# Substitutions in a nanobody against a DUF370 protein

The target is the DUF370 domain-containing protein from Clostridiaceae bacterium.

Target sequence: MAMYVNIGADIVMSAKNIIGVFDLDLLSAESVQPTNLKLLKMYEDSGFLHIIGDKIPRMAVLTLTGVWLSPLSPETLRQRLEKS

Starting nanobody, numbered sequentially along the chain: QVQLQESGGGLVQPGGSLRLSCIASGRLSSIRVIGWFRQVPGKERTFVSGIHLGIGLTYYVNSVKGRFTISRDRAKNTVYLQMNSLKPEDTAVYYCAAYDARRELDYWGQGTQVTVSS

The two are predicted to dock like this:
Amino acid sequence: MAMYVNIGADIVMSAKNIIGVFDLDLLSAESVQPTNLKLLKMYEDSGFLHIIGDKIPRMAVLTLTGVWLSPLSPETLRQRLEKS
Amino acid sequence: QVQLQESGGGLVQPGGSLRLSCIASGRLSSIRVIGWFRQVPGKERTFVSGIHLGIGLTYYVNSVKGRFTISRDRAKNTVYLQMNSLKPEDTAVYYCAAYDARRELDYWGQGTQVTVSS
Repeated sequence: MAMYVNIGADIVMSAKNIIGVFDLDLLSAESVQPTNLKLLKMYEDSGFLHIIGDKIPRMAVLTLTGVWLSPLSPETLRQRLEKS
Repeated sequence: QVQLQESGGGLVQPGGSLRLSCIASGRLSSIRVIGWFRQVPGKERTFVSGIHLGIGLTYYVNSVKGRFTISRDRAKNTVYLQMNSLKPEDTAVYYCAAYDARRELDYWGQGTQVTVSS
């Protein structure tokens, strides 16, 4: 696993900080786990939900300190994390 | 097919406020995001703000965070952009767009002009 990973628009973070990744293209009220939806909403309400770049986000990267919305696909991030 | 109609643009002084409206009609079942883009002449349209229809999550580019608020009225199929503390750099044509996640923004309104000038 890479120690650091680009999560989009040249934003790099430590891979150890990543708790989870959500595919925003596929996410719906029917498919999302209630606990994950609550966490996303908590970060949104508290101001710790951040958009990367100026494009429609395709994934949400969850960390202990916030959520980053990225134009990268979750598949692209997974491939970057698997390369070291 | 999806139809979008914007309203609420105009001329306002710096520090002022405007509220844009986007009425959506048609087949909205595959639309994941309704949001706003803006375009300055000679430049590409850029994303401003969006609301994820499936889970209600809102998002904003950094330049408008804290000043703009996106919301929706499900009963009226209408999305609003409340724009406060307007700056001259917010001057643009604002477009409502409906995002089909499989096709990456399939539908656009005709645009509404916002001009921030003293």

All structures and binding outcomes described here come from computation, not from experiment.

## Variant 1: I55→L

The CDR2 substitution I55→L is predicted to impair binding. In the parent sequence, I55 rests against target L27, S28 and L37, and its backbone hydrogen-bonds to target K41. Leucine is similarly hydrophobic but branches farther from the backbone, so shape may matter here. The variant cannot be placed reliably on the target, and I55 stays.

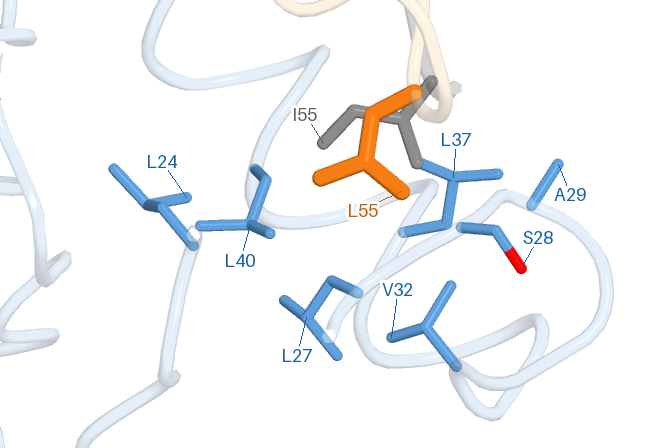
I55→L near target L27, S28 and L37, with the old side chain gray, the new one orange and target residues blue. These views use one predicted model apiece and draw its polar contacts as dashes; the text follows the consensus of the predictions, so the two can differ.

## Variant 2: R32→L + Y99→G + E104→W

Together, R32→L + Y99→G + E104→W are predicted to impair binding severely. In CDR3, Y99 lies against target I56 and E104 grazes target R58, while R32 in CDR1 only brushes target D25, L26 and L27. Removing the tyrosine ring is a plausible cost, but the substitutions cannot be separated and no dependable complex emerges. None is kept.

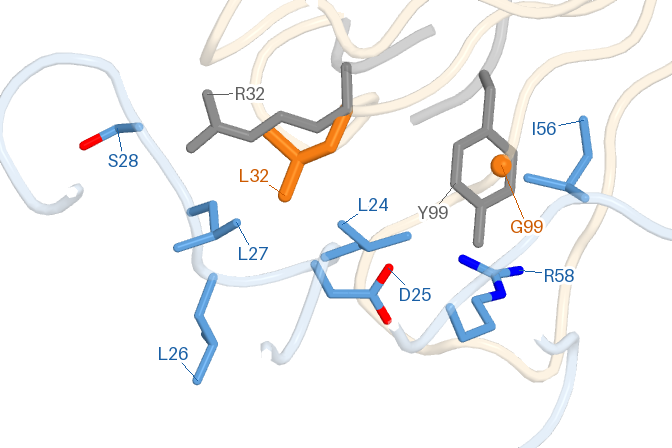
R32→L and Y99→G near target D25, L26, L27, I56 and R58.

## Variant 3: H52→V + L57→H + T58→K

The CDR2 combination H52→V + L57→H + T58→K is predicted to impair binding greatly and is discarded. H52 hydrogen-bonds to the backbone of target L24 and touches L27. Binder L57 meets target L40, E44 and L49, and T58 hydrogen-bonds to that same glutamate. Valine cannot make histidine's side-chain hydrogen bond, and histidine at 57 brings polarity to a partly hydrophobic patch. Either could contribute, although the new contacts are uncertain.

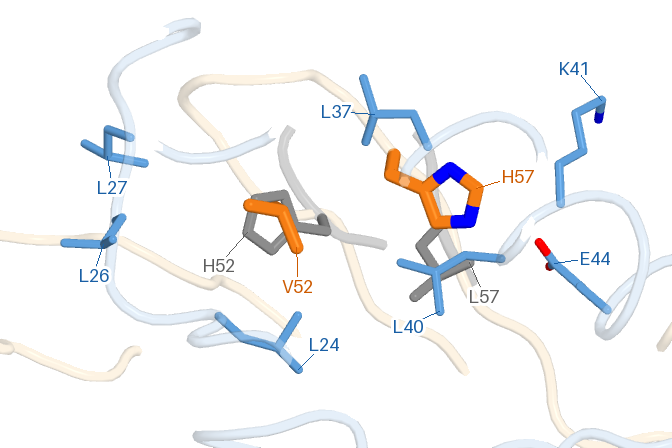
L57→H and H52→V near target L24, L27, L40 and E44.

## Variant 4: G54→L

On its own, G54→L is predicted to impair binding sharply. This CDR2 glycine forms a backbone-to-backbone hydrogen bond with target A29. The variant has no trustworthy bound arrangement, but a likely inference is that the close approach needs glycine's small size or its backbone freedom. The parent sequence keeps G54.

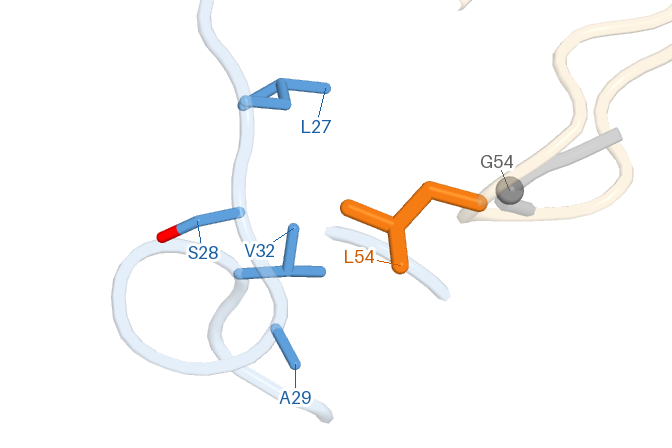
G54→L near target L27, S28, A29 and V32.

## Variant 5: G56→E + Y59→I

Pairing G56→E + Y59→I in CDR2 is predicted to impair binding. G56 makes only glancing contact with target K41, whereas Y59 leans on target P57 and L69. The pair adds a charge and removes an aromatic ring, but without a reliable model of the complex, the contacts do not explain the loss. The parent sequence is unchanged.

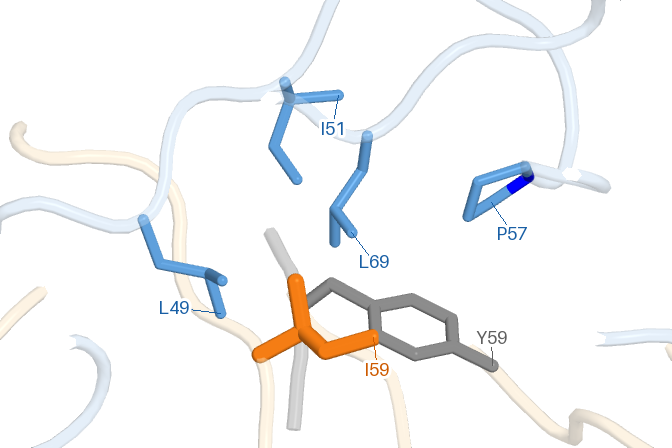
Y59→I near target L49, I51, P57 and L69.

## Variant 6: L57→S + Y99→F

L57→S + Y99→F is predicted to impair binding substantially and is not retained. Phenylalanine preserves the ring with which Y99 meets target I56, while serine gives up most of the nonpolar surface that L57 offers to target L40, E44 and L49. Serine is therefore the likelier culprit, although it is not tested alone and the variant's position on the target is unresolved.

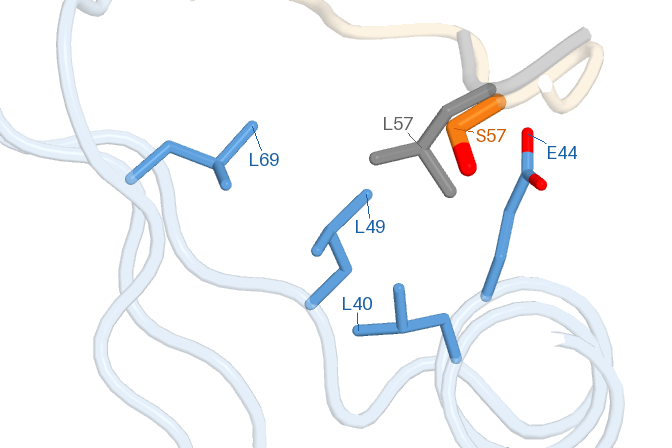
L57→S near target L40, E44, L49 and L69.

## Variant 7: R32→T + G56→E + Y99→R

Combining R32→T + G56→E + Y99→R is predicted to improve binding. R99 maintains the contact with target I56 and adds a salt bridge to target D25, though it also lies against the like-charged target R58. Arginine plausibly suits this site because its aliphatic stem can cover a hydrophobic residue while its tip reaches an acid.

T32 settles against target D25, which R32 only brushed, and E56 remains at the fringe of target K41. The salt bridge is an attractive explanation, but the gain belongs to the whole set. All three substitutions enter the parent sequence.

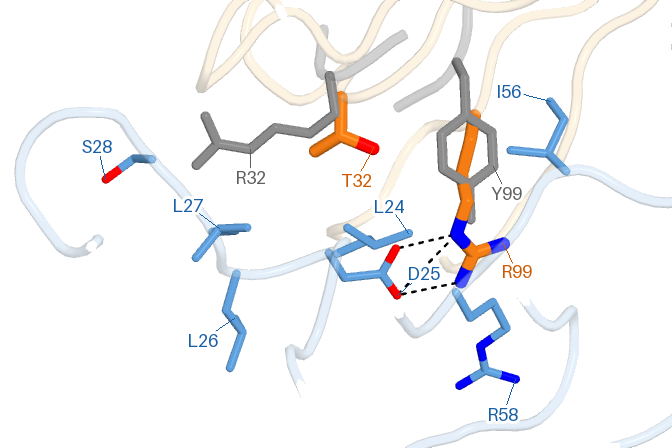
Y99→R and R32→T near target D25, I56 and R58.

## Variant 8: I55→E + A98→F

Introducing I55→E + A98→F is predicted to impair binding severely. Glutamate puts a charge where I55 meets target L27, S28 and L37, a largely nonpolar setting. In CDR3, phenylalanine needs much more room than A98, which scarcely reaches target I56. Both explanations remain tentative because the variant has no convincing placement, and both substitutions are dropped.

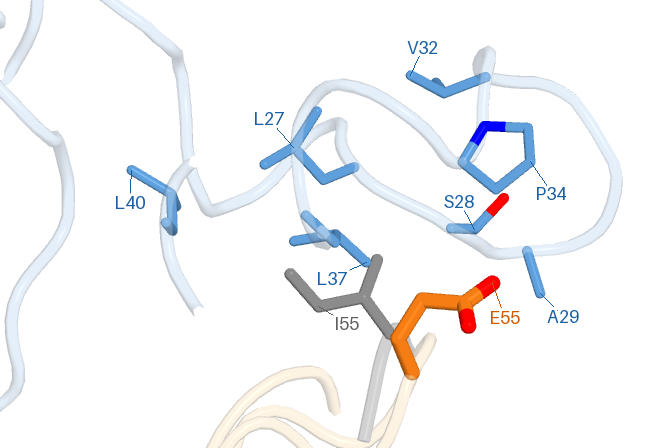
I55→E near target L27, S28, V32 and L37.

## Variant 9: G54→W + R99→L

The pair G54→W + R99→L is predicted to impair binding greatly. W54 touches target S28, but the backbone hydrogen bond to A29 disappears. L99 still covers target I56 yet cannot form the salt bridge to D25.

The surrounding interface shifts too: binder F47 gains contact with target K55 and I56, while binder H52 loses target L27. The new packing apparently does not make up for the lost interactions, and the parent sequence stands.

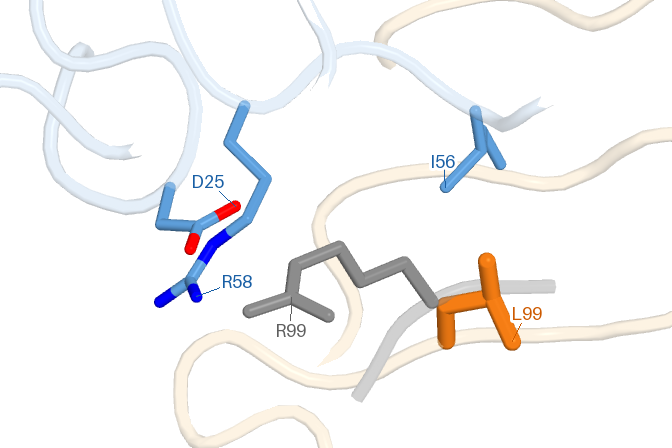
R99→L near target D25, I56 and R58.

## Variant 10: L57→M

The single substitution L57→M is predicted to improve binding. In the current parent sequence, L57 contacts only target K41, whereas M57 extends across L40, K41 and E44 on a target helix. The flexible, unbranched methionine probably follows this surface better, including the aliphatic portions of the charged side chains.

Elsewhere, target E44 gains contact with binder Y59 and a hydrogen bond from the backbone of binder Y60, and binder D106 meets target I56. M57 is carried forward.

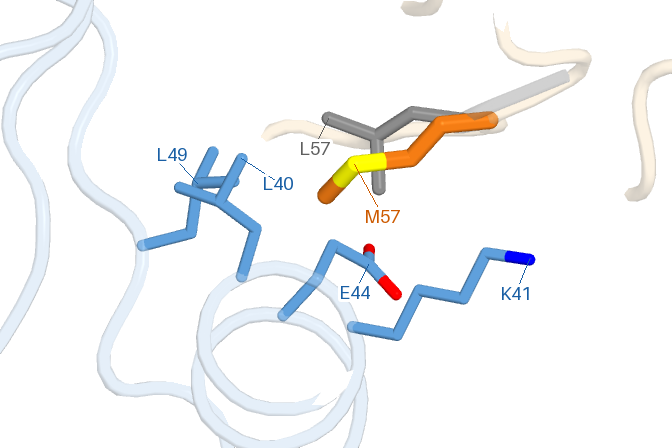
L57→M near target L40, K41, E44 and L49.

## Variant 11: V33→P + G54→D

V33→P + G54→D is predicted to impair binding heavily, so neither is kept. Proline in CDR1 retains valine's contact with target I56. D54, like tryptophan before it, touches target S28 and loses the backbone bond to A29. Binder T32, H52 and M57 also lose their packing against target D25, L24 and E44, respectively. The pattern fits a need for glycine at 54, although proline may distort its own loop as well.

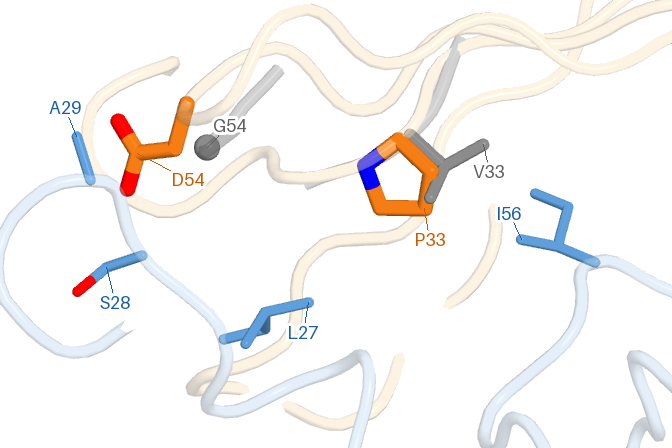
G54→D and V33→P near target S28, A29 and I56.

## Variant 12: E104→I

In CDR3, E104→I is predicted to impair binding. Glutamate only grazes target R58, and isoleucine finds no lasting partner. Farther away, framework F37 loses target D54 and K55, framework F47 gains target D54 and I56, and M57 loses target L40. The glutamate may attract R58 at a distance or help position its loop, but its slight direct contact does not account for the result. E104 stays.

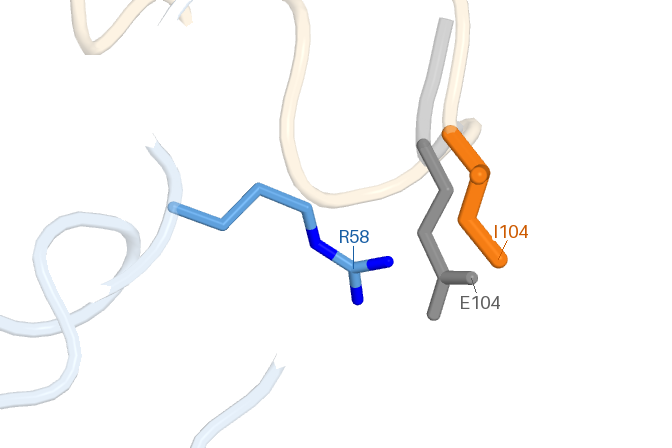
E104→I near target R58.

## Variant 13: G54→W

Tested alone, G54→W is predicted to impair binding severely. No credible bound structure replaces the one in which G54 hydrogen-bonds to target A29. Tryptophan is thus damaging even with R99 intact, which strengthens the inference that this part of CDR2 cannot accommodate a sizeable side chain. Glycine is retained.

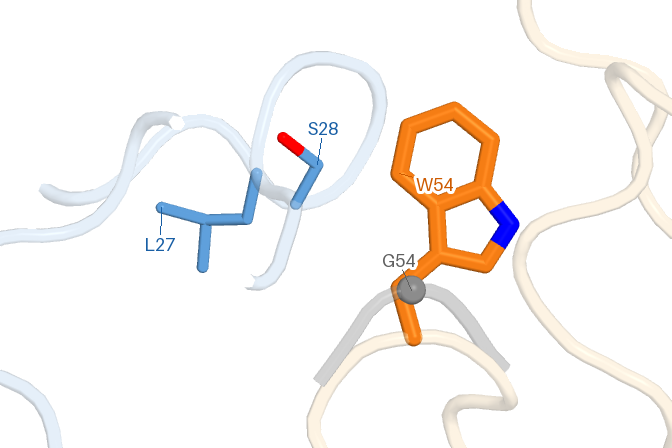
G54→W near target L27 and S28.

## Variant 14: M57→L + R99→Y

Restoring two starting residues with M57→L + R99→Y is predicted to impair binding. Leucine keeps target L40 and E44 but exchanges K41 for L49. Tyrosine lies against target I56 and R58 and hydrogen-bonds to the latter, relieving the like-charge pairing at the price of the salt bridge to target D25. The result agrees with the earlier preference for methionine, but does not isolate the value of arginine. M57 and R99 remain.

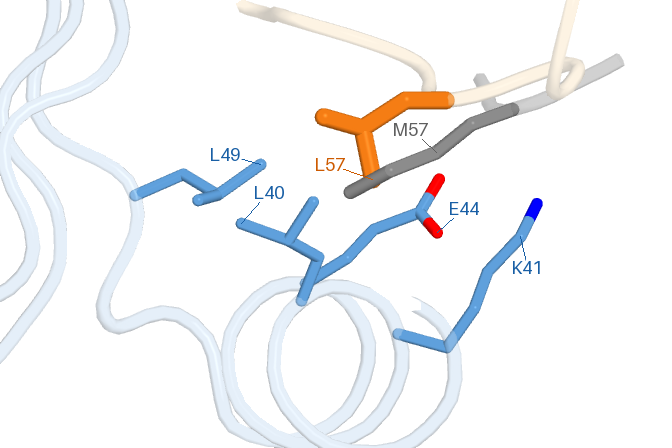
M57→L near target L40, K41, E44 and L49.

## Variant 15: Y59→I + R102→A

Together, Y59→I + R102→A are predicted to improve binding. Y59 touches target E44, L49, I51 and L69, while the smaller I59 keeps only I51 and L69, hydrophobic strand residues that suit an aliphatic partner. Position 102 in CDR3 has no persistent target contact before or after, and binder T32 loses target D25.

These contacts do not readily explain the gain. Because Y59→I also appears in the unfavorable variant 5, its effect may depend on context, or R102→A may supply the benefit indirectly. Both join the parent sequence.

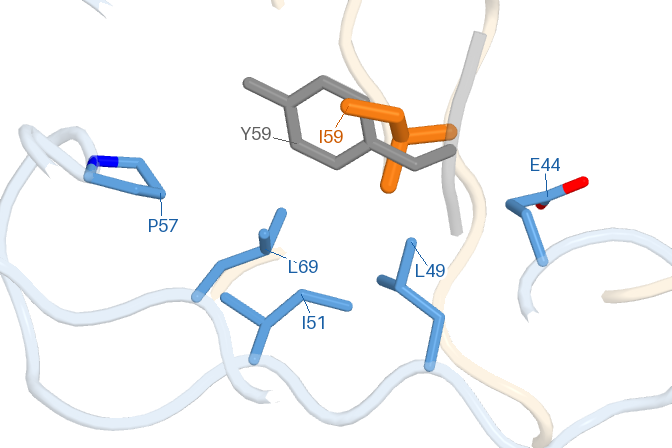
Y59→I near target E44, L49, I51 and L69.

## Variant 16: I59→L + R99→S

The combination I59→L + R99→S is predicted to impair binding greatly. L59 keeps target L69 but shifts from I51 to P57. S99 still touches target I56 but loses R58 and the salt bridge to D25. Binder M57 also parts from target L40 and K41, and binder Y60 loses its backbone bond to target E44. The cost appears to be spread across the interface, and neither substitution is adopted.

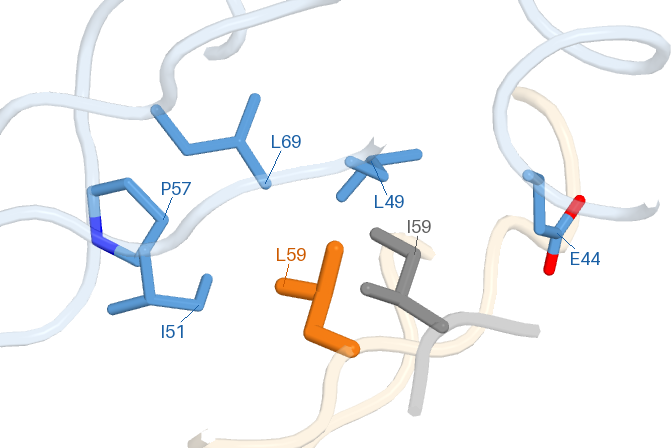
I59→L near target I51, P57 and L69.

## The final design and what the target favors

The best design comes from variant 15 and carries R32→T + G56→E + L57→M + Y59→I + Y99→R + R102→A. Its interface is modelled with confidence, and the substitutions together are predicted to improve binding greatly over the starting nanobody.

Final sequence: QVQLQESGGGLVQPGGSLRLSCIASGRLSSITVIGWFRQVPGKERTFVSGIHLGIEMTIYVNSVKGRFTISRDRAKNTVYLQMNSLKPEDTAVYYCAARDAARELDYWGQGTQVTVSS

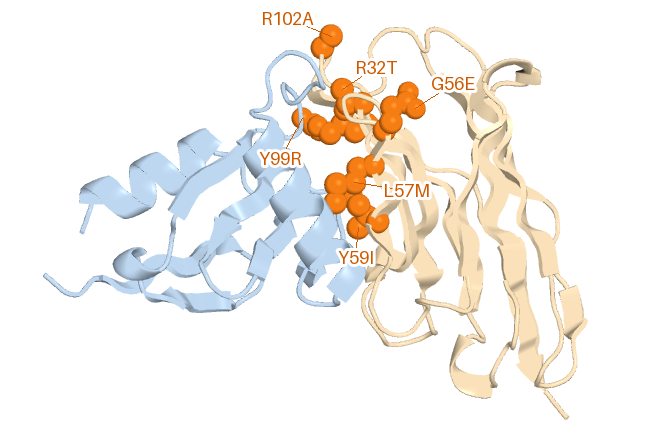
The final complex, with the target pale blue, the binder pale orange and the side chains that differ from the start as orange spheres.

The predictions favor a closely fitting CDR2. H52 and G54 hydrogen-bond to the target backbone at L24 and A29, and isoleucine at 55 meets target L27 and L37. Flexible methionine is preferred to leucine at 57, along the target helix bearing L40, K41 and E44. At 59, isoleucine serves against target I51 and L69, at least alongside A102.

Target I56 forms another center of the modelled interface, surrounded by binder V33, F37, A97, R99 and D106. The favored designs have arginine at 99, long enough to cover that residue and positively charged to pair with target D25. The framework adds hydrogen bonds, including those from Y60 and K65 to target E44.

Above all, the predictions argue against replacing G54. They also disfavor leucine at 55, isoleucine at 104, and combinations that put a charge at 55, a polar residue at 57 or an uncharged residue in place of R99. Hydrophobicity alone is a poor guide on this surface, where even exchanges among isoleucine, leucine and methionine alter predicted binding.